The target is 1-acyl-sn-glycerol-3-phosphate acyltransferase from Micrococcales.

Target sequence: MAARSRGQRVQPDDIYRWGPIWSRRVGWALDHLWWNTEVHGAANVPTTGPVIIASNHTGIVDGPVLHGALPRGSHVLVKQEFFDSKIGFLMTWAGQIPVDRASGRAALAVAKAMLDEGRVVGIFPEGTRGRGDVSEVRAGVAWLAVNTGAPVVPAACLGTRRSGDTRGYVPPPRAKLHVVLGEPIPMAMPDGATRRERMSHAMDAIGAGLAAHVATAVALTGVALPASASDPTTAGSGPDPVGPIDSVGLAPGEKGE

Starting nanobody, numbered sequentially along the chain: QVQLQESGGGLVQAGGSLRLSCVASGRPLSSDVMVWFRQAPGKERKFVAAIYREYTFYAESVKGRFTISRDNAKNTVHLQMNSLKPEDTAVYYCHSYDIDDEPHYWGKGTQVTVSS

The predicted pose of the binder on its target:
């Protein structure tokens, strides 16, 4: 199968439907053999039909970690630059969906095609806080949900980057990671709602649902979200996590810097 | 300084109802994600329900039986628990998190015991 060059618009026929069959198993081996990933809430993912997985994004390995944690193979929207790397052919063979600035609408059309086929699509609608790209990705998730009717399952990937680590950080072997899968986000619509009203509601509900889910996942696992890699290292006067945090969390002293 | 105090737990027969309350002091809860967790003896803590703004979220095991709500005027979050089952027996914890703040806050917990 030919790899696409950068700048070409991705098409539905470019996506290998057999890719997730093997690549989810590779992701599983990474999660459970190379790392030590705990998966919570896998039963929340519908066993059949289209599903949108919307996840937070804090570390470079979140894609393969999430993909391997799911009970079904998935097509994850991934930045084009990873397809352009030395391992880019593996991303293509894995059936993942490339996204760049020029192909965002094309990538959504491909994602919709996968959902129309009853498949699972993974999306990271928030990378870092406050970025305009994050807002546009959230609208894309809402657009897919409204136009396919697919349930949106929130996911939290935790432990894949620590406070003070660079954006390119790769956890060491046997690192404890977490993937927490939540109940599908309720997206009930008013009777007689217009498409615009459905879209606006979906955007707000997905945003709120993912935020609540990530907060719940942090509380459940005790693993804090990382601070910005550009922050000064003067953090650390905040209180320790309180109460029933049972796992090693991200404490101020865990930074490798 | 946020403090959370749960109340409303107790002993109830299966099929009964209880209403838990979590009162916060030190900061308005209106912008926080408020979560109820429960922990049965010898088991791990589990998610029960969450409320953020006007949105509510429930674990599958409690959907249709439990209702989470918030009273911003009293800075209180409630968990209405109906049709209680023995497997609902646990210590219930209230948890508060502002998605932009660093600290998480936990209450002390309130015991709920459901007899058969």
């Amino acid at each position: 199968m030919a790899a696409r060059s950068r700048g070409q618009r991705v098409q539905p026929d470019d996506i290998y439907r057999w890719g997730p069959i093997w690549s989810r198993r590779v992701g599983w081996a990474l999660d459970h053999l190379w790392w030590n990933t705990e998966v919570h809430g896998a039963a929340n993912v519908p066993t059949t039909g289209p599903v949108i997985i919307a996840s937070n994004h804090t570390g470079i390995v979140d894609g393969p970690v999430l993909h391997g944690a799911l009970p079904r193979g998935s097509h994850v929207l991934v930045k084009q630059e990873f397809f352009d790397s030395k391992i880019g052919f593996l991303m293509t063979w894995a059936g993942q969906i490339p996204v760049d600035r020029a192909s965002g609408r094309a990538a959504l059309a491909v994602a919709k095609a996968m959902l129309d086929e009853g498949r699972v699509v993974g999306i990271f609608p928030e990378g870092t806080r406050g970025r305009g790209d994050v807002s546009e990705v959230r609208a894309g998730v809402a657009w897919l949900a409204v136009n396919t009717g697919a349930p949106v399952v929130p996911a939290a990937c935790l432990g894949t980057r620590r406070s003070g680590d660079t954006r390119g950080y790769v956890p060491p072997p046997r690192a404890k990671l977490h993937v927490v899968l939540g109940e599908p986000i309720p997206m009930a619509m008013p009777d007689g709602a217009t498409r615009r009203e459905r879209m606006s509601h979906a955007m707000d509900a997905i945003g709120a649902g993912l935020a609540a889910h990530v907060a719940t996942a942090v509380a459940l696992t005790g693993v804090a979200l990382p601070a910005s890699a550009s922050d000064p290292t003067t953090a650390g006067s905040g209180p320790d996590p309180v109460g029933p945090i049972d796992s090693v969390g991200l404490a101020p002293g865990e930074k490798g810097e | 300084q946020v403090q959370l105090q749960e109340s409303g737990g107790g002993l109830v027969q299966a099929g009964g109802s209880l209403r838990l309350s979590c009162v916060a002091s030190g900061r308005p809860l209106s912008s926080d994600v408020m979560v109820w967790f429960r922990q049965a003896p010898g088991k791990e803590r589990k998610f029960v329900a969450a409320i953020y703004r006007e949105y509510t979220f429930y674990a599958e095991s409690v959907k249709g039986r439990f209702t989470i709500s918030r009273d911003n005027a009293k800075n209180t979050v409630h968990l209405q628990m109906n049709s209680l089952k023995p497997e609902d027996t646990a210590v219930y914890y209230c948890h508060s998190y502002d998605i932009d703040d660093e600290p998480h806050y936990w209450g002390k917990g309130t015991q709920v015991t459901v007899s058969s």

All structures and effects described here were computed, and none was measured in an experiment.

The first variant, F57K/A59I/Y97D/I99Y, was computed to be strongly unfavorable relative to the starting design. Binder F57 had rested on target P186, G209 and A212, while Y97 covered target A215, I99 met A211 and A59 grazed E183. The variant had no reliable pose. Replacing two rings with charges on a nonpolar surface was a plausible cause, although no single edit could be blamed.

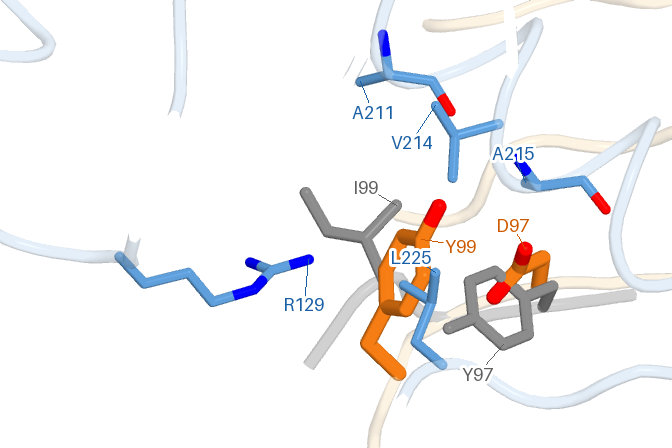
I99Y and Y97D laid onto the earlier pose near target A211, V214 and A215, with old side chains gray, new ones orange and target residues blue. The close-ups each come from a single predicted structure, whose polar contacts are dashed; the description keeps to bonds found in a majority of the models.

V33L/A59R/Y97F/H104M also came out as strongly unfavorable. Binder V33 had sat against target A212 and A215, Y97 against A215 and H104 against V218, with A59 at the fringe near E183. No convincing complex was predicted, so any crowding by the larger side chains at 33 and 59 remained conjecture. The starting design was kept.

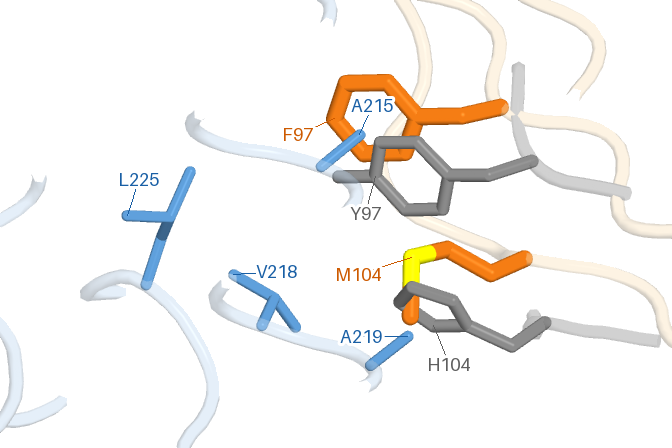
H104M and Y97F near target A215, V218, A219 and L225.

A50F/R53S/Y55K/Y58W was computed to be unfavorable and was dropped. The binder shifted, and its new F50 lay on target A211, A212 and A215, while V33 lost its hold on the latter two. S53 gave up the salt bridge to target D204. K55 exchanged the tyrosine's contacts with target D204, A205 and A208 for a hydrogen bond to the V134 backbone, and W58 found no steady partner. The new contacts apparently did not repay those lost.

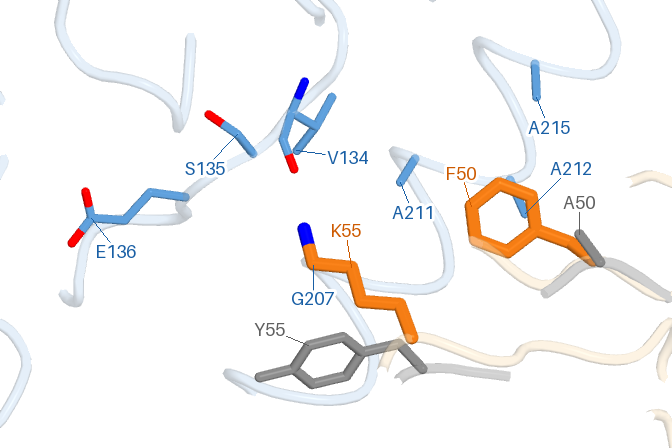
Y55K and A50F near target V134, A211, A212 and A215, with the old binder laid onto the new pose.

The single edit I99L was computed to be favorable and became the best design so far. In the binder's CDR3, isoleucine had touched only target A211. Leucine reached A215 as well and made a backbone hydrogen bond to target R131. The pose adjusted, with binder Y97 taking over target V218 from H104. Moving the side-chain branch one carbon outward may have let the loop settle more closely.

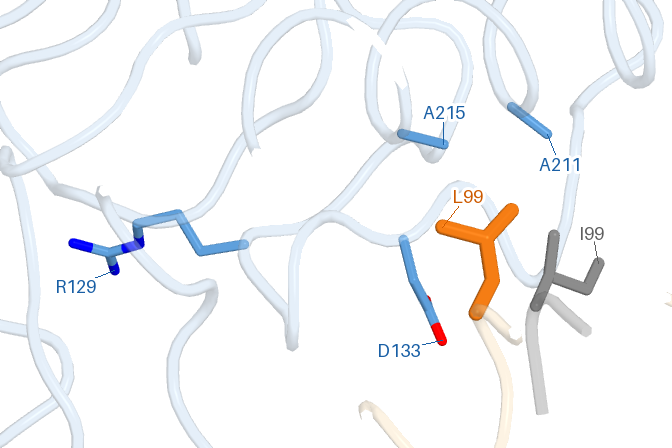
I99L among target R129, D133, A211 and A215.

For E102L, the computed effect was strongly unfavorable. In the best design so far, binder E102 formed a salt bridge with target R131, which leucine could not make, and the variant gave no dependable pose. The charge pair may have helped hold CDR3 in this particular version of the binder, so the glutamate stayed.

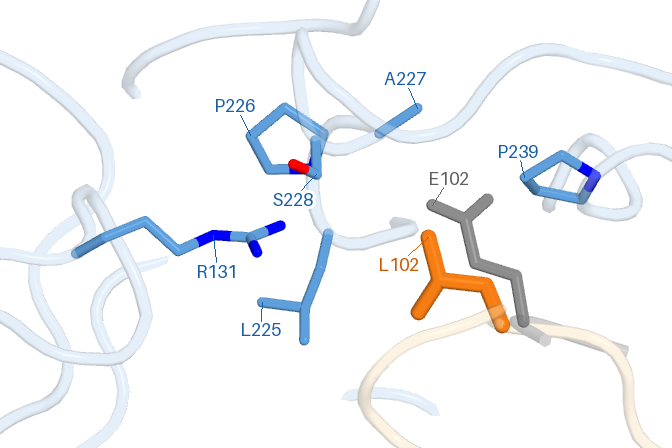
E102L near target R131, L225, P226 and A227.

V33S/Y52I/Y97E/P103E was likewise computed to be strongly unfavorable and was discarded. Binder V33, Y52 and Y97 had together covered target A208, A211, A212, A215 and V218, whereas P103 had no stable contact. The variant could not be placed with confidence. Losing two rings and bringing polar groups to this nonpolar stretch probably contributed, though the edits were not separated.

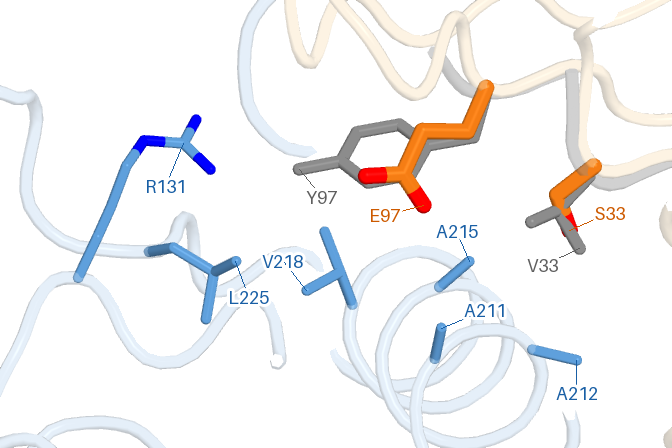
Y97E and V33S laid onto the earlier pose near target A211, A212, A215 and V218.

Y55L alone had a strongly unfavorable computed effect and was not kept. The CDR2 tyrosine had hydrogen-bonded to target D204 and lain across D204, A205 and A208. With leucine, no trustworthy pose emerged. The edit removed both a hydroxyl and a flat ring, and this variant could not show which mattered more.

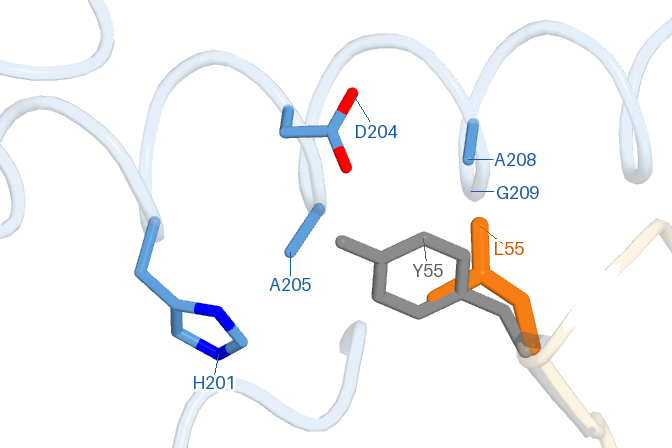
Y55L laid onto the earlier pose beside target H201, D204, A205 and A208.

Y105F was computed to be neutral, leaving the I99L design in place. Neither tyrosine nor phenylalanine at this CDR3 position held a steady contact with the target. Although the pose moved, the hydroxyl appeared to have no interface role to lose.

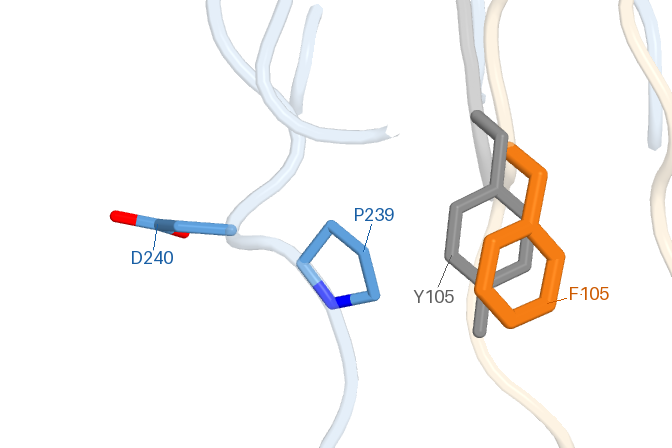
Y105F with target P239 and D240.

The combination P28N/Y55F/E102L/P103E was computed to be favorable, and all four edits were carried forward. Binder F55 lost the hydrogen bond to target D204 but still covered D204, A205 and A208, and it added H201. Set beside Y55L, this suggested that the ring mattered more than the hydroxyl. Binder L102 traded the salt bridge with target R131 for nonpolar contact with L225, while positions 28 and 103 stayed off the target. In the shifted pose, binder R45 gained target L220 and F57 gained A208, but R53 lost its salt bridge to D204.

E102L had been strongly unfavorable alone, so its effect evidently depended on the accompanying edits. The new E103 may have compensated by keeping a negative charge in the loop, but no contact confirmed this.

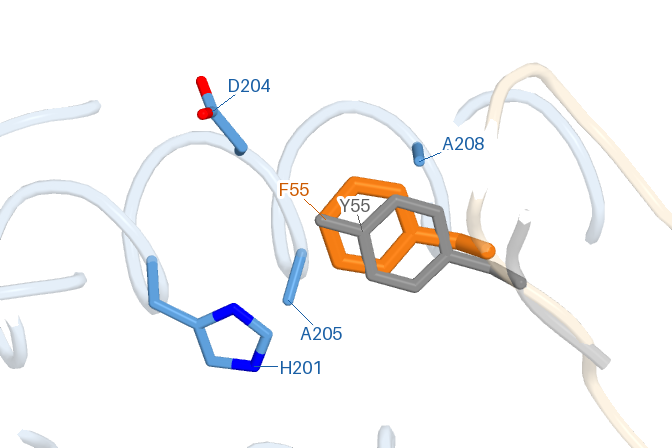
Y55F against target H201, D204, A205 and A208.

Y58R made no appreciable computed difference and was not adopted. Binder Y58 had only brushed target E183, and arginine did the same despite a shift in pose. An opposite charge nearby was not enough to produce a salt bridge.

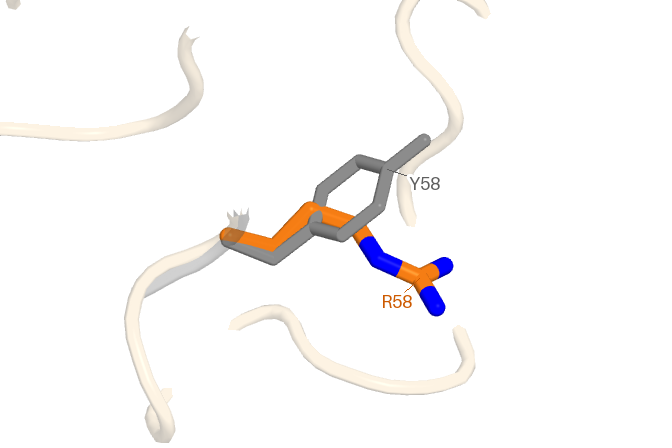
Y58R, with no target residue close enough to be drawn.

The computed result of Y97L was strongly unfavorable, and the tyrosine was retained. Binder Y97 had spanned target A215 and V218, whereas leucine reached only A215 in an altered pose. Since this edit stood alone, it showed that nonpolar character was insufficient at 97. The reach of the tyrosine probably mattered.

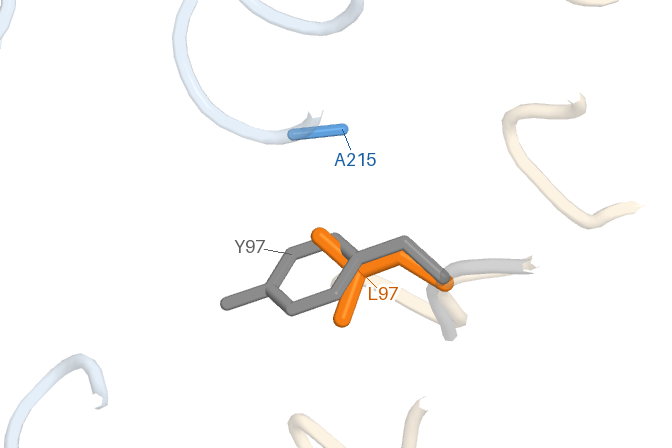
Y97L beside target A215, with the old binder laid onto the new pose.

Y52L/F55I/Y97F/L102I was computed to be strongly unfavorable as well and was set aside. Binder Y52 had covered target A208 and A211, F55 the stretch from H201 to A208, Y97 both A215 and V218, and L102 the loop residue L225. No credible pose remained. Removing two CDR2 rings was a likely contributor, in line with Y55L. Phenylalanine at 97 again appeared only alongside other edits, so its own effect was unresolved.

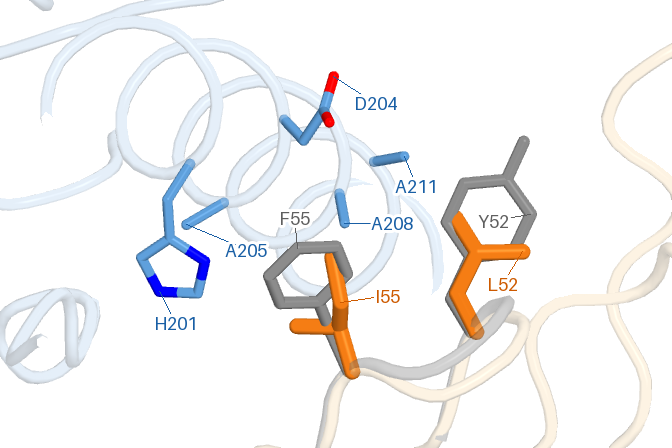
F55I and Y52L laid onto the earlier pose near target H201, D204, A205, A208 and A211.

With L102G, the computed outcome was essentially unchanged, and leucine was kept. Glycine lost the contact with target L225 and the pose shifted, at no evident cost. The leucine side chain was therefore unlikely to have been the main source of the gain from P28N/Y55F/E102L/P103E.

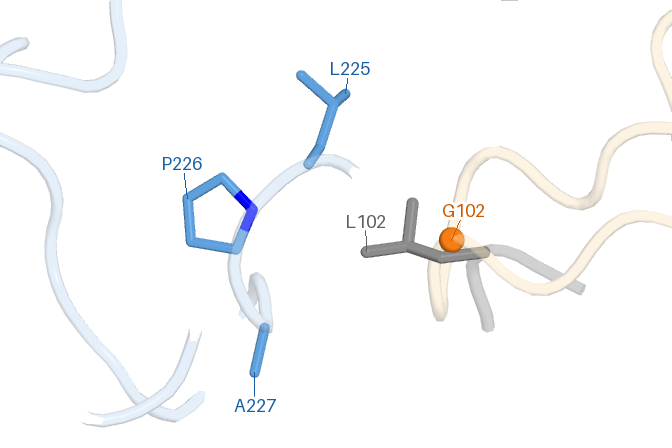
L102G near target L225, P226 and A227.

E54G/H104Q was computed to be favorable and became the best design so far. Binder E54 had held a negative charge close to target D204, and glycine removed it without making a contact of its own. Binder H104 had skimmed target V218, and glutamine touched V218 and A219 just as lightly. Relief of charge repulsion was the simpler explanation, but neither edit was tried alone.

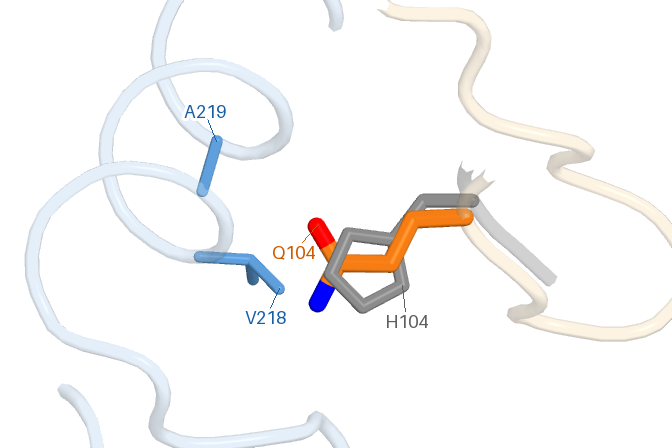
H104Q beside target V218 and A219.

Y97R was computed to be strongly unfavorable and was rejected. By this point binder Y97 lay against target A215, V218 and L225, and with arginine the complex had no well-defined pose. Arginine has ample length, but its flexible chain and charged tip were probably a poor match for this nonpolar patch.

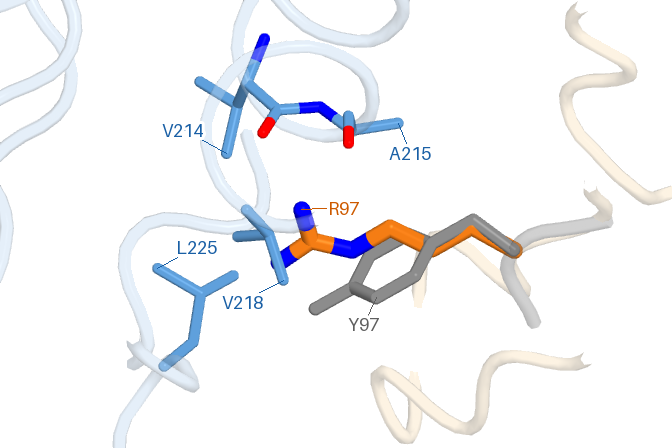
Y97R laid onto the earlier pose near target V214, A215, V218 and L225.

An unfavorable effect was computed for V33T/L99I, so neither edit was retained. Threonine kept the valine's contacts with target A212 and A215, though it brought a hydroxyl to those methyl groups. Isoleucine at 99 touched target D133 but lost the backbone hydrogen bond to R131, and binder R45 came away from target L220. The result agreed with the earlier benefit of I99L, although V33T may have shared the cost.

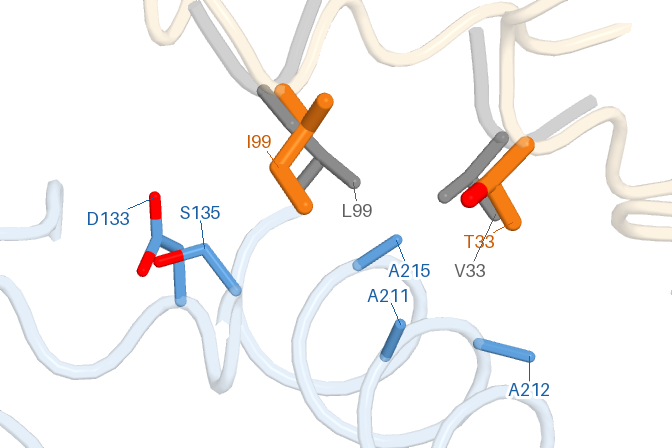
V33T and L99I near target D133, A211, A212 and A215.

L29V/S31N/G54R/D101S was computed to be about neutral and was not carried forward. Binder positions 29, 31 and 101 had no steady target contact before or after. R54 formed a salt bridge with target D204 where glycine had made no contact, yet the variant gained nothing overall. Avoiding a negative charge at 54 may have mattered more than supplying a positive one.

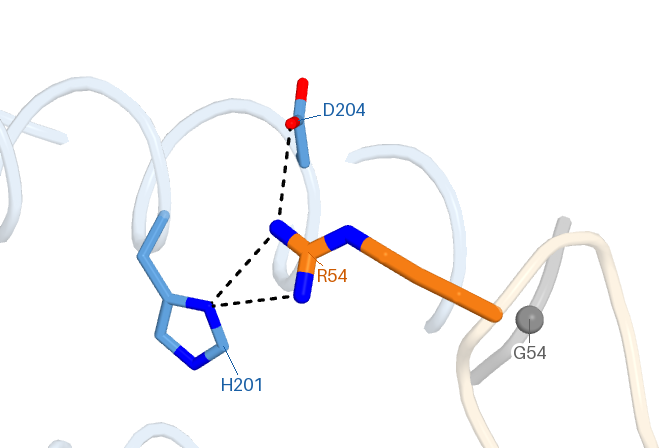
G54R near target H201 and D204.

The best design overall was the starting nanobody with P28N/E54G/Y55F/I99L/E102L/P103E/H104Q. It was computed to be far more favorable than the start, and its interface was predicted with confidence.

Final sequence: QVQLQESGGGLVQAGGSLRLSCVASGRNLSSDVMVWFRQAPGKERKFVAAIYRGFTFYAESVKGRFTISRDNAKNTVHLQMNSLKPEDTAVYYCHSYDLDDLEQYWGKGTQVTVSS

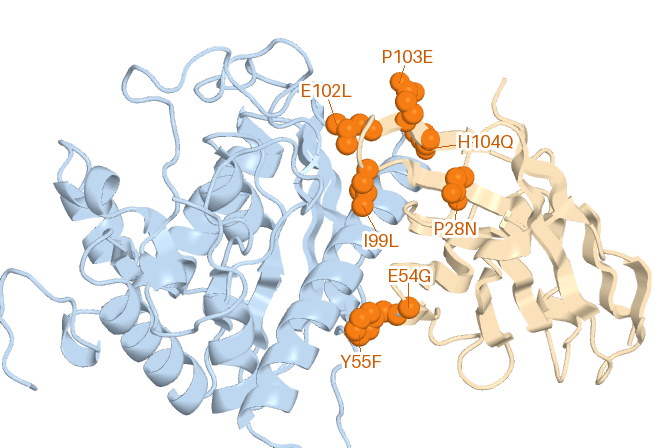
The whole final complex, with the target pale blue, the binder pale orange and the side chains that differ from the start as orange spheres.

The predictions favored a binder that covered the target's alanine-rich helical face, from H201 to L220, with aromatic and other nonpolar side chains. The clearest preferences were a ring at binder 55, with phenylalanine in the best design, and tyrosine at 97 over target A215, V218 and L225. Leucine was preferred to isoleucine at 99, where the backbone, along with that of D100, hydrogen-bonded to target R131.

Binder V33, Y52 and F57 covered the middle of the helix and were changed only in unfavorable combinations, so the results supported keeping them without proving each necessary. Binder F37, R45, F47, H95 and W106 met target T216, A219 and L220, and E60 made a backbone hydrogen bond to target E183, but none of these was varied.

The predictions argued against leucine at 55 or 97, against charge at 97 and, less firmly, against an acidic residue at 54 beside target D204. Variants that added a salt bridge at 54 or changed 58 or 105 alone brought no computed gain. Position 102 depended on context, tolerating the loss of glutamate only in designs that also carried P28N/Y55F/P103E.